# Side-chain swaps in a minibinder for a bacterial cytoskeletal protein

The surface this binder covered was a stretch of strands and connecting loops in the later part of a polymer-forming cytoskeletal protein from Bacillaceae. The binder was a small protein of 89 residues, with several helices and a short strand.

The target sequence: MFSKHEKQVSNVDTVIGSASKFQGDLNSQASIRIDGEFKGNITCNGDVVIGGEGKVEADVTGRDLTVAGQIDGNVHASGTLRIEATGVINGDITMGVLVIDEGGTFTGRSNMIVDDSKKSKKAKQDSQNEEQVS

The starting binder: SKLEEILKFLKNIPKNVKVKAKPGSPAAKIQQLMQKLGETKDEKERKKLLLELIDIFEKHVDEKMVKNYVTFLESNGFYDALLKFKEEQ

In silico complex, binder last:
Amino acid sequence: MFSKHEKQVSNVDTVIGSASKFQGDLNSQASIRIDGEFKGNITCNGDVVIGGEGKVEADVTGRDLTVAGQIDGNVHASGTLRIEATGVINGDITMGVLVIDEGGTFTGRSNMIVDDSKKSKKAKQDSQNEEQVS
Amino acid sequence: SKLEEILKFLKNIPKNVKVKAKPGSPAAKIQQLMQKLGETKDEKERKKLLLELIDIFEKHVDEKMVKNYVTFLESNGFYDALLKFKEEQ
Repeated sequence: MFSKHEKQVSNVDTVIGSASKFQGDLNSQASIRIDGEFKGNITCNGDVVIGGEGKVEADVTGRDLTVAGQIDGNVHASGTLRIEATGVINGDITMGVLVIDEGGTFTGRSNMIVDDSKKSKKAKQDSQNEEQVS
Repeated sequence: SKLEEILKFLKNIPKNVKVKAKPGSPAAKIQQLMQKLGETKDEKERKKLLLELIDIFEKHVDEKMVKNYVTFLESNGFYDALLKFKEEQ
């Protein structure tokens, strides 16, 4: 019995557990959680969560990324990149919004996606409570 | 003109960069100063706030959260401009 108003991230479709090691290209249309070791490339159209035990040597592309573990590689978040207190990113980061919790860090270059030339309507608006059922 | 471009960039950082630092920490002060820089129009006060901001960067760059700000500014070409602004004062 699943609610559908959970930010479009209905659920995590792929989980790599802390005892697992993977190597390769991971492509997903849905959200991913990684708590183990991963080497290669990650391309996700949904959200990506790297848990505190996650160790990722990869370029990672996703919508919203939350990092509590370690990424060695370049990160592209089309939305929000959040580095939690234990999170470490070694590589270049690109994001629309950057949130860093106390203790989180990145080393590398940052590039902020500027959405100035077009106005996406999407809806996340608090002052209006615009409910666009979709 | 150069100062105005730095101020425009710094004004946008508080909206798109959220650093959840401990109250009273240097990183928390940086965020407060950037917010104030976006709100004030008095040129003398802007200059004072910029110098205060640069002082925190220089004194605390070995702290992770401050280094995150410095790395971000370096990546976007504004840190050297801030240091040069200070030297010209």

All structures and outcomes here came from a structural model, so they are plausible predictions that no experiment has checked. Every swap was made in the binder, and each design was compared with the working design, the best one up to that point.

## Valine 19 to leucine, lysine 20 to alanine, alanine 21 to tyrosine, asparagine 68 to aspartate

These four swaps — predicted call: worse. Binder Lys20 had formed backbone hydrogen bonds with target Ile100 and Glu102, while Asn68 bonded to the backbone of target Gly104 and Phe106. Aspartate lacks asparagine's side-chain hydrogen-bond donor, which may have mattered, but the model could not place this design reliably.

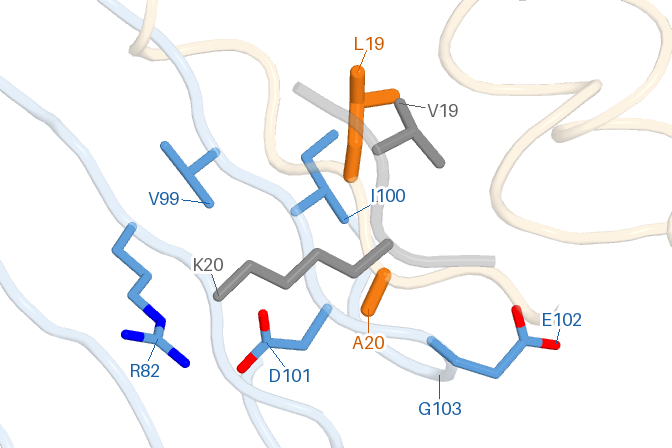
Lysine 20 to alanine and valine 19 to leucine, laid onto the earlier pose near target Val99 to Gly103, with old side chains gray, new ones orange and target residues blue. Throughout, dashed lines are the polar contacts of just the one model drawn; only those that persist from model to model count as bonds in the text.

## Asparagine 16 to leucine, lysine 64 to tryptophan

My guess is that this pair weakened binding. Binder Asn16 had paired its backbone with target Leu98 and touched Met112, and Lys64 had rested on target Thr105. Both replacements were more hydrophobic, but with no dependable pose, the cause stayed unclear.

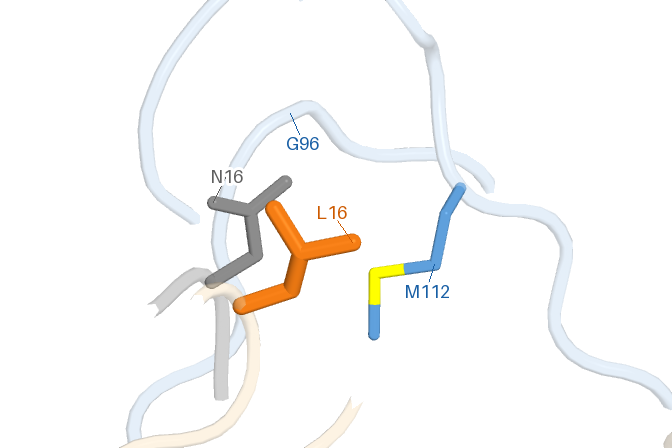
Asparagine 16 to leucine, with target Gly96 and Met112.

## Glutamate 4 to aspartate, lysine 20 to proline, alanine 21 to serine, serine 75 to glycine

Our model estimated that these swaps diminished binding, and it found no convincing placement. Proline has no backbone NH, so it could have disrupted binder position 20's pairing with the target strand. Glycine also removed the hydroxyl of Ser75, a residue that had bonded to target Ser110.

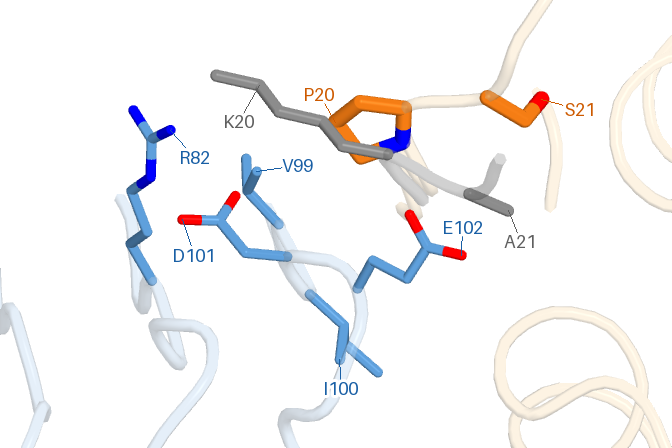
Lysine 20 to proline and alanine 21 to serine, near target Arg82 and Val99 to Glu102.

## Valine 17 to alanine, alanine 21 to valine, phenylalanine 72 to tyrosine, asparagine 76 to aspartate

This set — predicted call: worse. Binder Val17 had leaned on target Leu98, and Phe72 on target Met95, Ser110 and Met112. Trimming one hydrophobic side chain and adding a hydroxyl to the other may have hurt, though the new pose was too uncertain to tell.

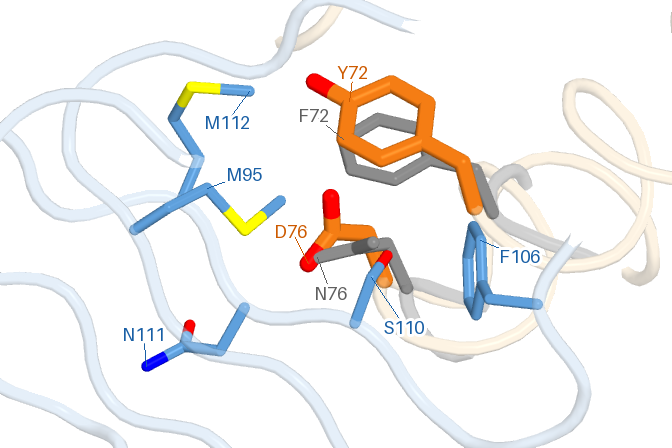
Phenylalanine 72 to tyrosine and asparagine 76 to aspartate, near target Met95, Phe106 and Ser110 to Met112.

## Lysine 8 to aspartate, phenylalanine 72 to isoleucine

My guess is that these swaps strengthened binding. Binder Ile72 settled against target Phe106, leaving phenylalanine's former partners, and Val17 took over from Asn16 in touching target Met112. A compact hydrophobic side chain may have fitted better here. Position 8 had no lasting target contact, although its contribution was not tested separately. This became the working design.

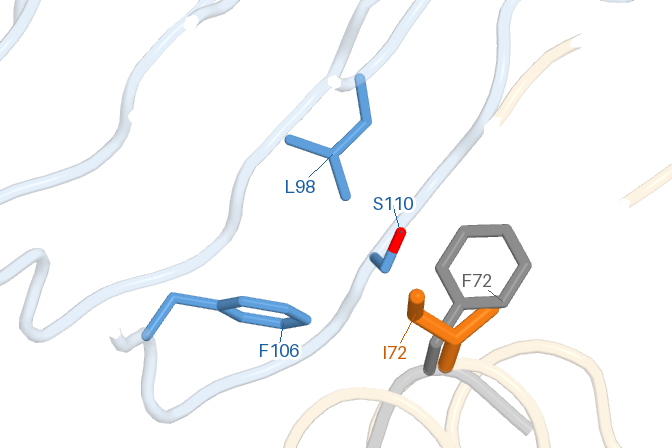
Phenylalanine 72 to isoleucine, with the old binder laid onto the new pose beside target Leu98, Phe106 and Ser110.

## Asparagine 12 to leucine, asparagine 16 to histidine, leucine 37 to isoleucine

Our model estimated that this trio boosted binding. Binder His16 kept the pairing with target Leu98, added a hydrogen bond to the Gly96 backbone, and lay against Met112 and Val114, while Val17 let go of Met112. Histidine's polar ring can both bond and pack, a plausible explanation given that the other two positions stayed clear of the target. All three were carried forward.

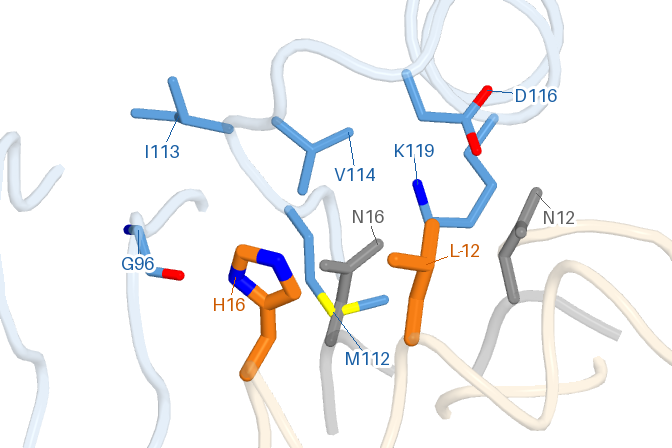
Asparagine 16 to histidine and asparagine 12 to leucine, near target Gly96 and Met112 to Val114.

## Lysine 2 to arginine, leucine 12 to serine, lysine 20 to isoleucine

These swaps — predicted call: no real difference. Binder Ile20 preserved both backbone links and the contact with target Asp101, but no longer packed against Ile100, and binder Phe9 slipped off target Met112. Position 20 apparently could manage without a positive charge. The working design stayed.

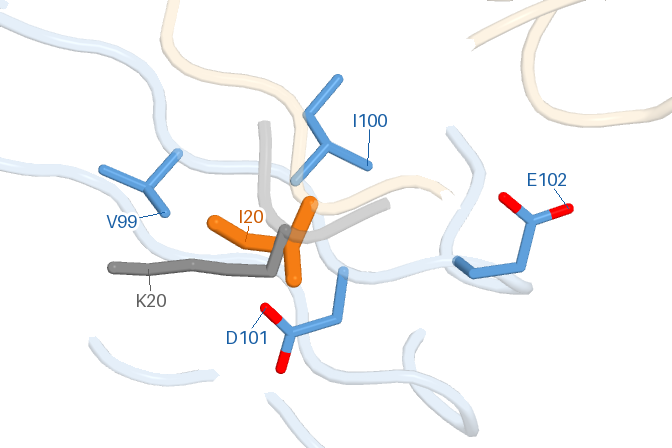
Lysine 20 to isoleucine, beside target Val99 to Glu102.

## Glutamate 4 to aspartate, leucine 10 to isoleucine, histidine 16 to asparagine, alanine 81 to leucine

My guess is that this combination weakened binding. Binder Asn16 kept histidine's hydrogen bonds but fell short of target Val114, and Ser75 stopped packing against target Ser110. That hinted at a role for the ring's reach, though the three swaps away from the interface could also have contributed.

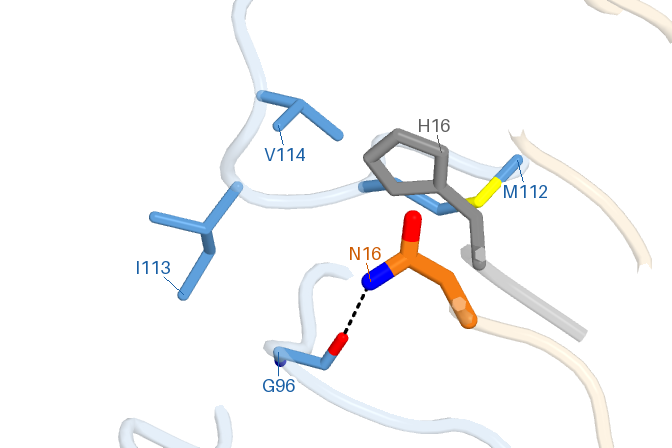
Histidine 16 to asparagine, with target Gly96 and Met112 to Val114.

## Valine 19 to glutamate, lysine 20 to alanine, isoleucine 72 to aspartate

Our model estimated that these swaps sharply diminished binding, leaving no trustworthy pose. Binder Val19 had grazed target Ile100, and Ile72 had sat on target Phe106. Putting negative charges beside those hydrophobic residues was probably costly, since burying a charge strips away its water.

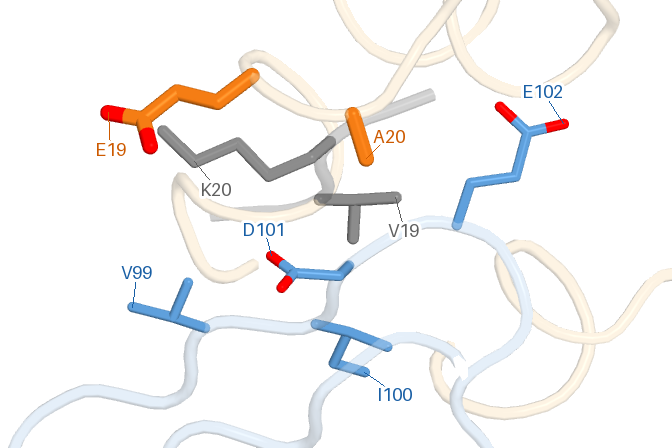
Lysine 20 to alanine and valine 19 to glutamate, laid onto the earlier pose near target Val99 to Glu102.

## Lysine 15 to glutamine, lysine 18 to isoleucine, arginine 46 to aspartate, serine 75 to glycine

This group — predicted call: better. Binder Ile18 kept lysine's backbone bonds to target Leu98 and Ile100 and its contact with Val99. Isoleucine favors strands and may have suited that hydrophobic neighbor. Gly75 gave up serine's hold on target Ser110, but binder Asn76 gained a hydrogen bond there. Binder Thr71 also reached target Thr107, while Asn68 stopped packing on target Phe106. All four swaps entered the working design.

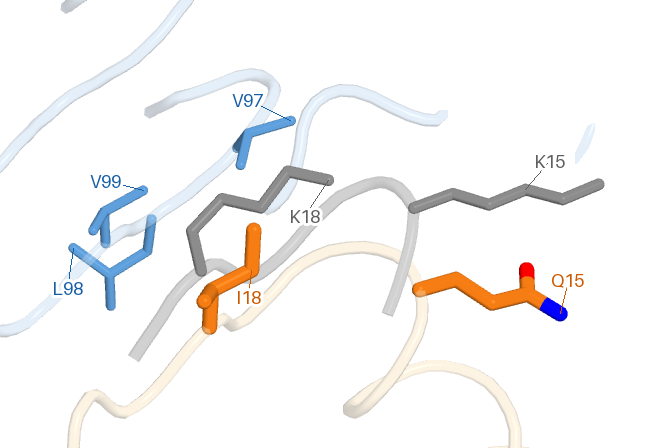
Lysine 18 to isoleucine and lysine 15 to glutamine, beside target Val97 to Val99.

## Phenylalanine 9 to asparagine, isoleucine 72 to arginine

My guess is that this pair greatly weakened binding. Binder Phe9 had covered target Met112, and Ile72 had met target Phe106. Both hydrophobic contacts were handed to polar side chains, a likely reason the model could not settle on a pose.

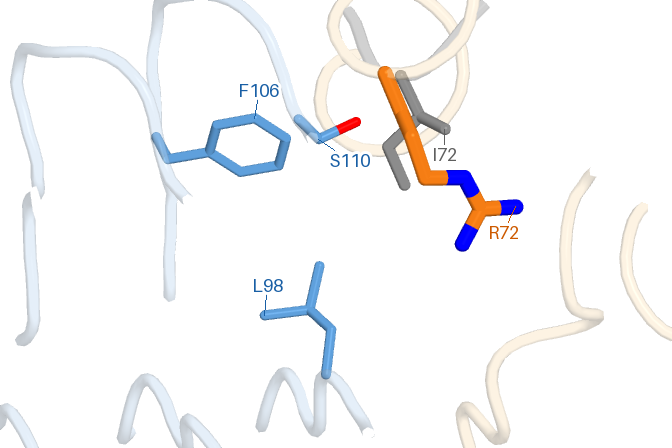
Isoleucine 72 to arginine, laid onto the earlier pose by target Leu98, Phe106 and Ser110.

## Valine 19 to isoleucine, lysine 20 to arginine

Our model estimated that these swaps boosted binding. The slightly larger binder Ile19 packed against target Ile100, which valine had only brushed. Arg20 kept the backbone pairing and formed a salt bridge with target Asp101, despite the positive target Arg82 nearby. Either gain could have been responsible, and both swaps were kept.

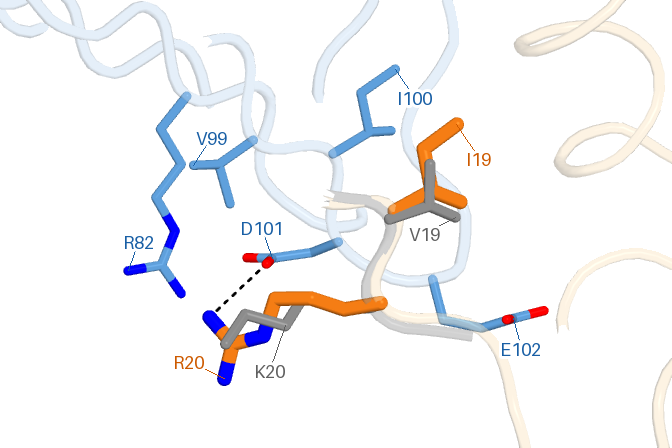
Lysine 20 to arginine and valine 19 to isoleucine, near target Arg82, Ile100 and Asp101.

## Isoleucine 19 to tyrosine, lysine 22 to histidine, threonine 71 to tyrosine, asparagine 76 to threonine

These four — predicted call: much worse. Binder positions 19, 22, 71 and 76 had contacted target Ile100, Glu102, Phe106 and Ser110, respectively. Two bulky tyrosines may have crowded the interface, but no reliable pose emerged to show it.

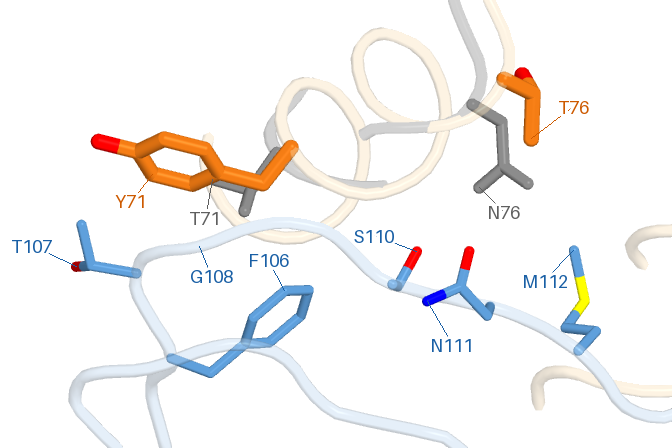
Threonine 71 to tyrosine and asparagine 76 to threonine, near target Phe106 and Ser110.

## Arginine 20 to glutamine, isoleucine 72 to serine

My guess is that these swaps weakened binding considerably. Binder Gln20 kept its backbone bonds but lost the salt bridge. Ser72 still touched target Phe106 and gained a backbone bond to Ser110, yet no longer reached Leu98, which binder Val17 also left. Since losing the charge at 20 had been tolerated earlier, thinner hydrophobic packing seemed the likelier cause.

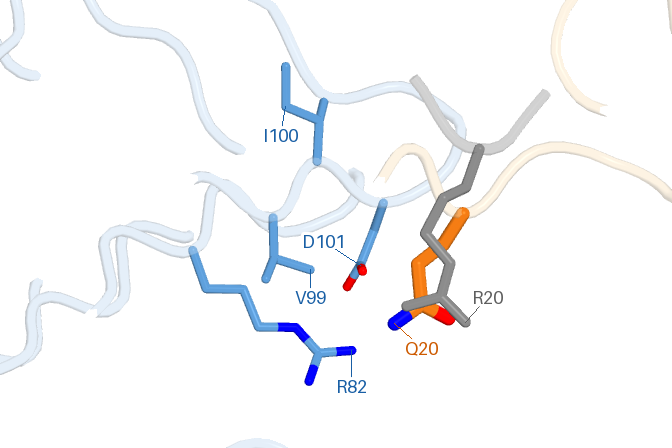
Arginine 20 to glutamine, near target Arg82 and Val99 to Asp101.

## Arginine 20 to aspartate, methionine 65 to asparagine

Our model estimated that this pair diminished binding. Binder Asp20 lost both the salt bridge and the backbone bond to target Glu102. Met65 had stretched across target Ile100, Asp101 and Glu102, whereas the shorter, polar Asn65 only skimmed Glu102 and Gly103. Either loss might explain the drop.

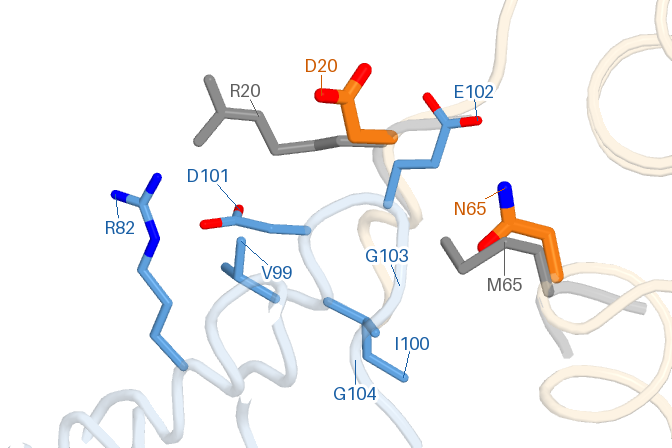
Arginine 20 to aspartate and methionine 65 to asparagine, near target Arg82 and Val99 to Gly104.

## Arginine 20 to glutamate, lysine 64 to arginine, methionine 65 to glutamate, asparagine 68 to glutamine

This set — predicted call: far worse. Binder Glu20 sat near target Asp101 and binder Glu65 near target Glu102, so acid faced acid, and methionine's packing was gone. Arg64 and Gln68 bonded to the target backbone at Gly103 and Phe106, apparently too little to offset the likely repulsion.

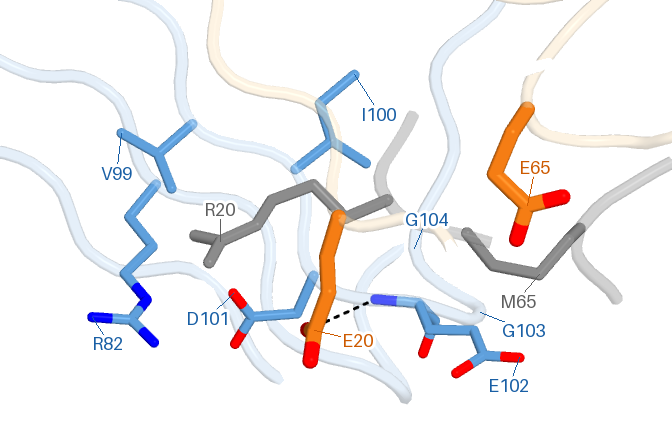
Arginine 20 to glutamate and methionine 65 to glutamate, near target Asp101 and Glu102.

## Threonine 40 to serine, tyrosine 79 to tryptophan

My guess is that these swaps left binding essentially unchanged. Neither binder position engaged the target consistently, before or after, and the working design stayed.

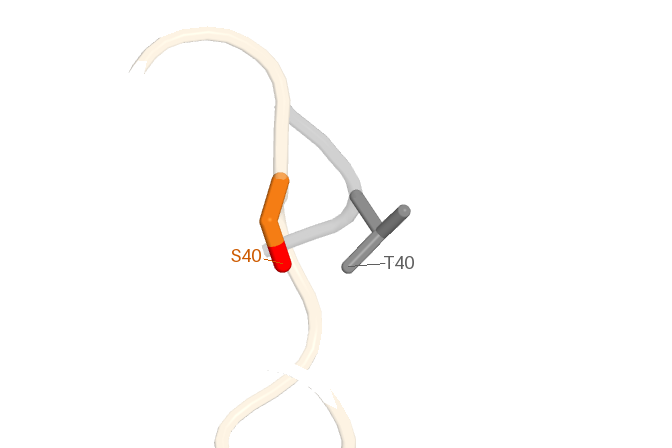
Threonine 40 to serine, with the old binder laid onto the new pose and no target residue close enough to draw.

## What the predictions favor

The best design overall was the one that gained Ile19 and Arg20. It was predicted to bind far better than the start, with a confidently modelled interface.

Its sequence: SKLEEILDFLKLIPQHVIIRAKPGSPAAKIQQLMQKIGETKDEKEDKKLLLELIDIFEKHVDEKMVKNYVTILEGNGFYDALLKFKEEQ

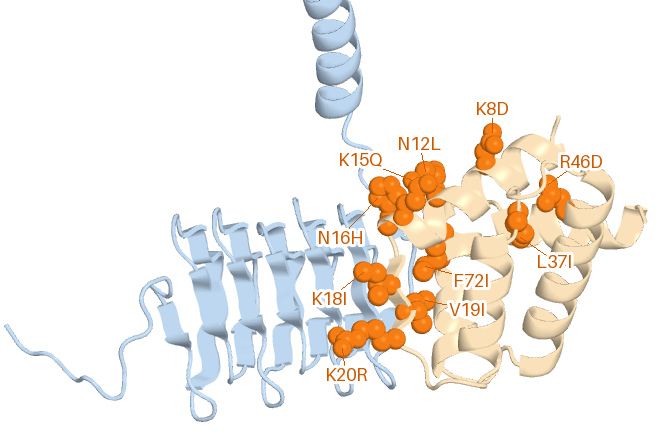
The whole final complex, with the target pale blue, the binder pale orange and side chains changed from the start as orange spheres.

The predictions favor a binder whose residues 16, 18 and 20 pair their backbone with target Leu98, Ile100 and Glu102. Around that pairing they favor hydrophobic side chains on the binder: Val17 and Ile72 against target Leu98, Ile18 on Val99, Ile19 and Met65 on Ile100, Ile72 also on Phe106, and Phe9 on Met112.

The preferred polar binder residues are histidine at 16, reaching target Gly96 and Met112, and asparagines at 68 and 76, bonding to target Gly104 and Ser110. Arginine at 20 suits target Asp101, though isoleucine was tolerated there.

They disfavor binder acids facing target Asp101 and Glu102, proline in the pairing strand, and polar or charged residues at binder position 72. Because the swaps always came in groups, these preferences remain inferences about individual positions.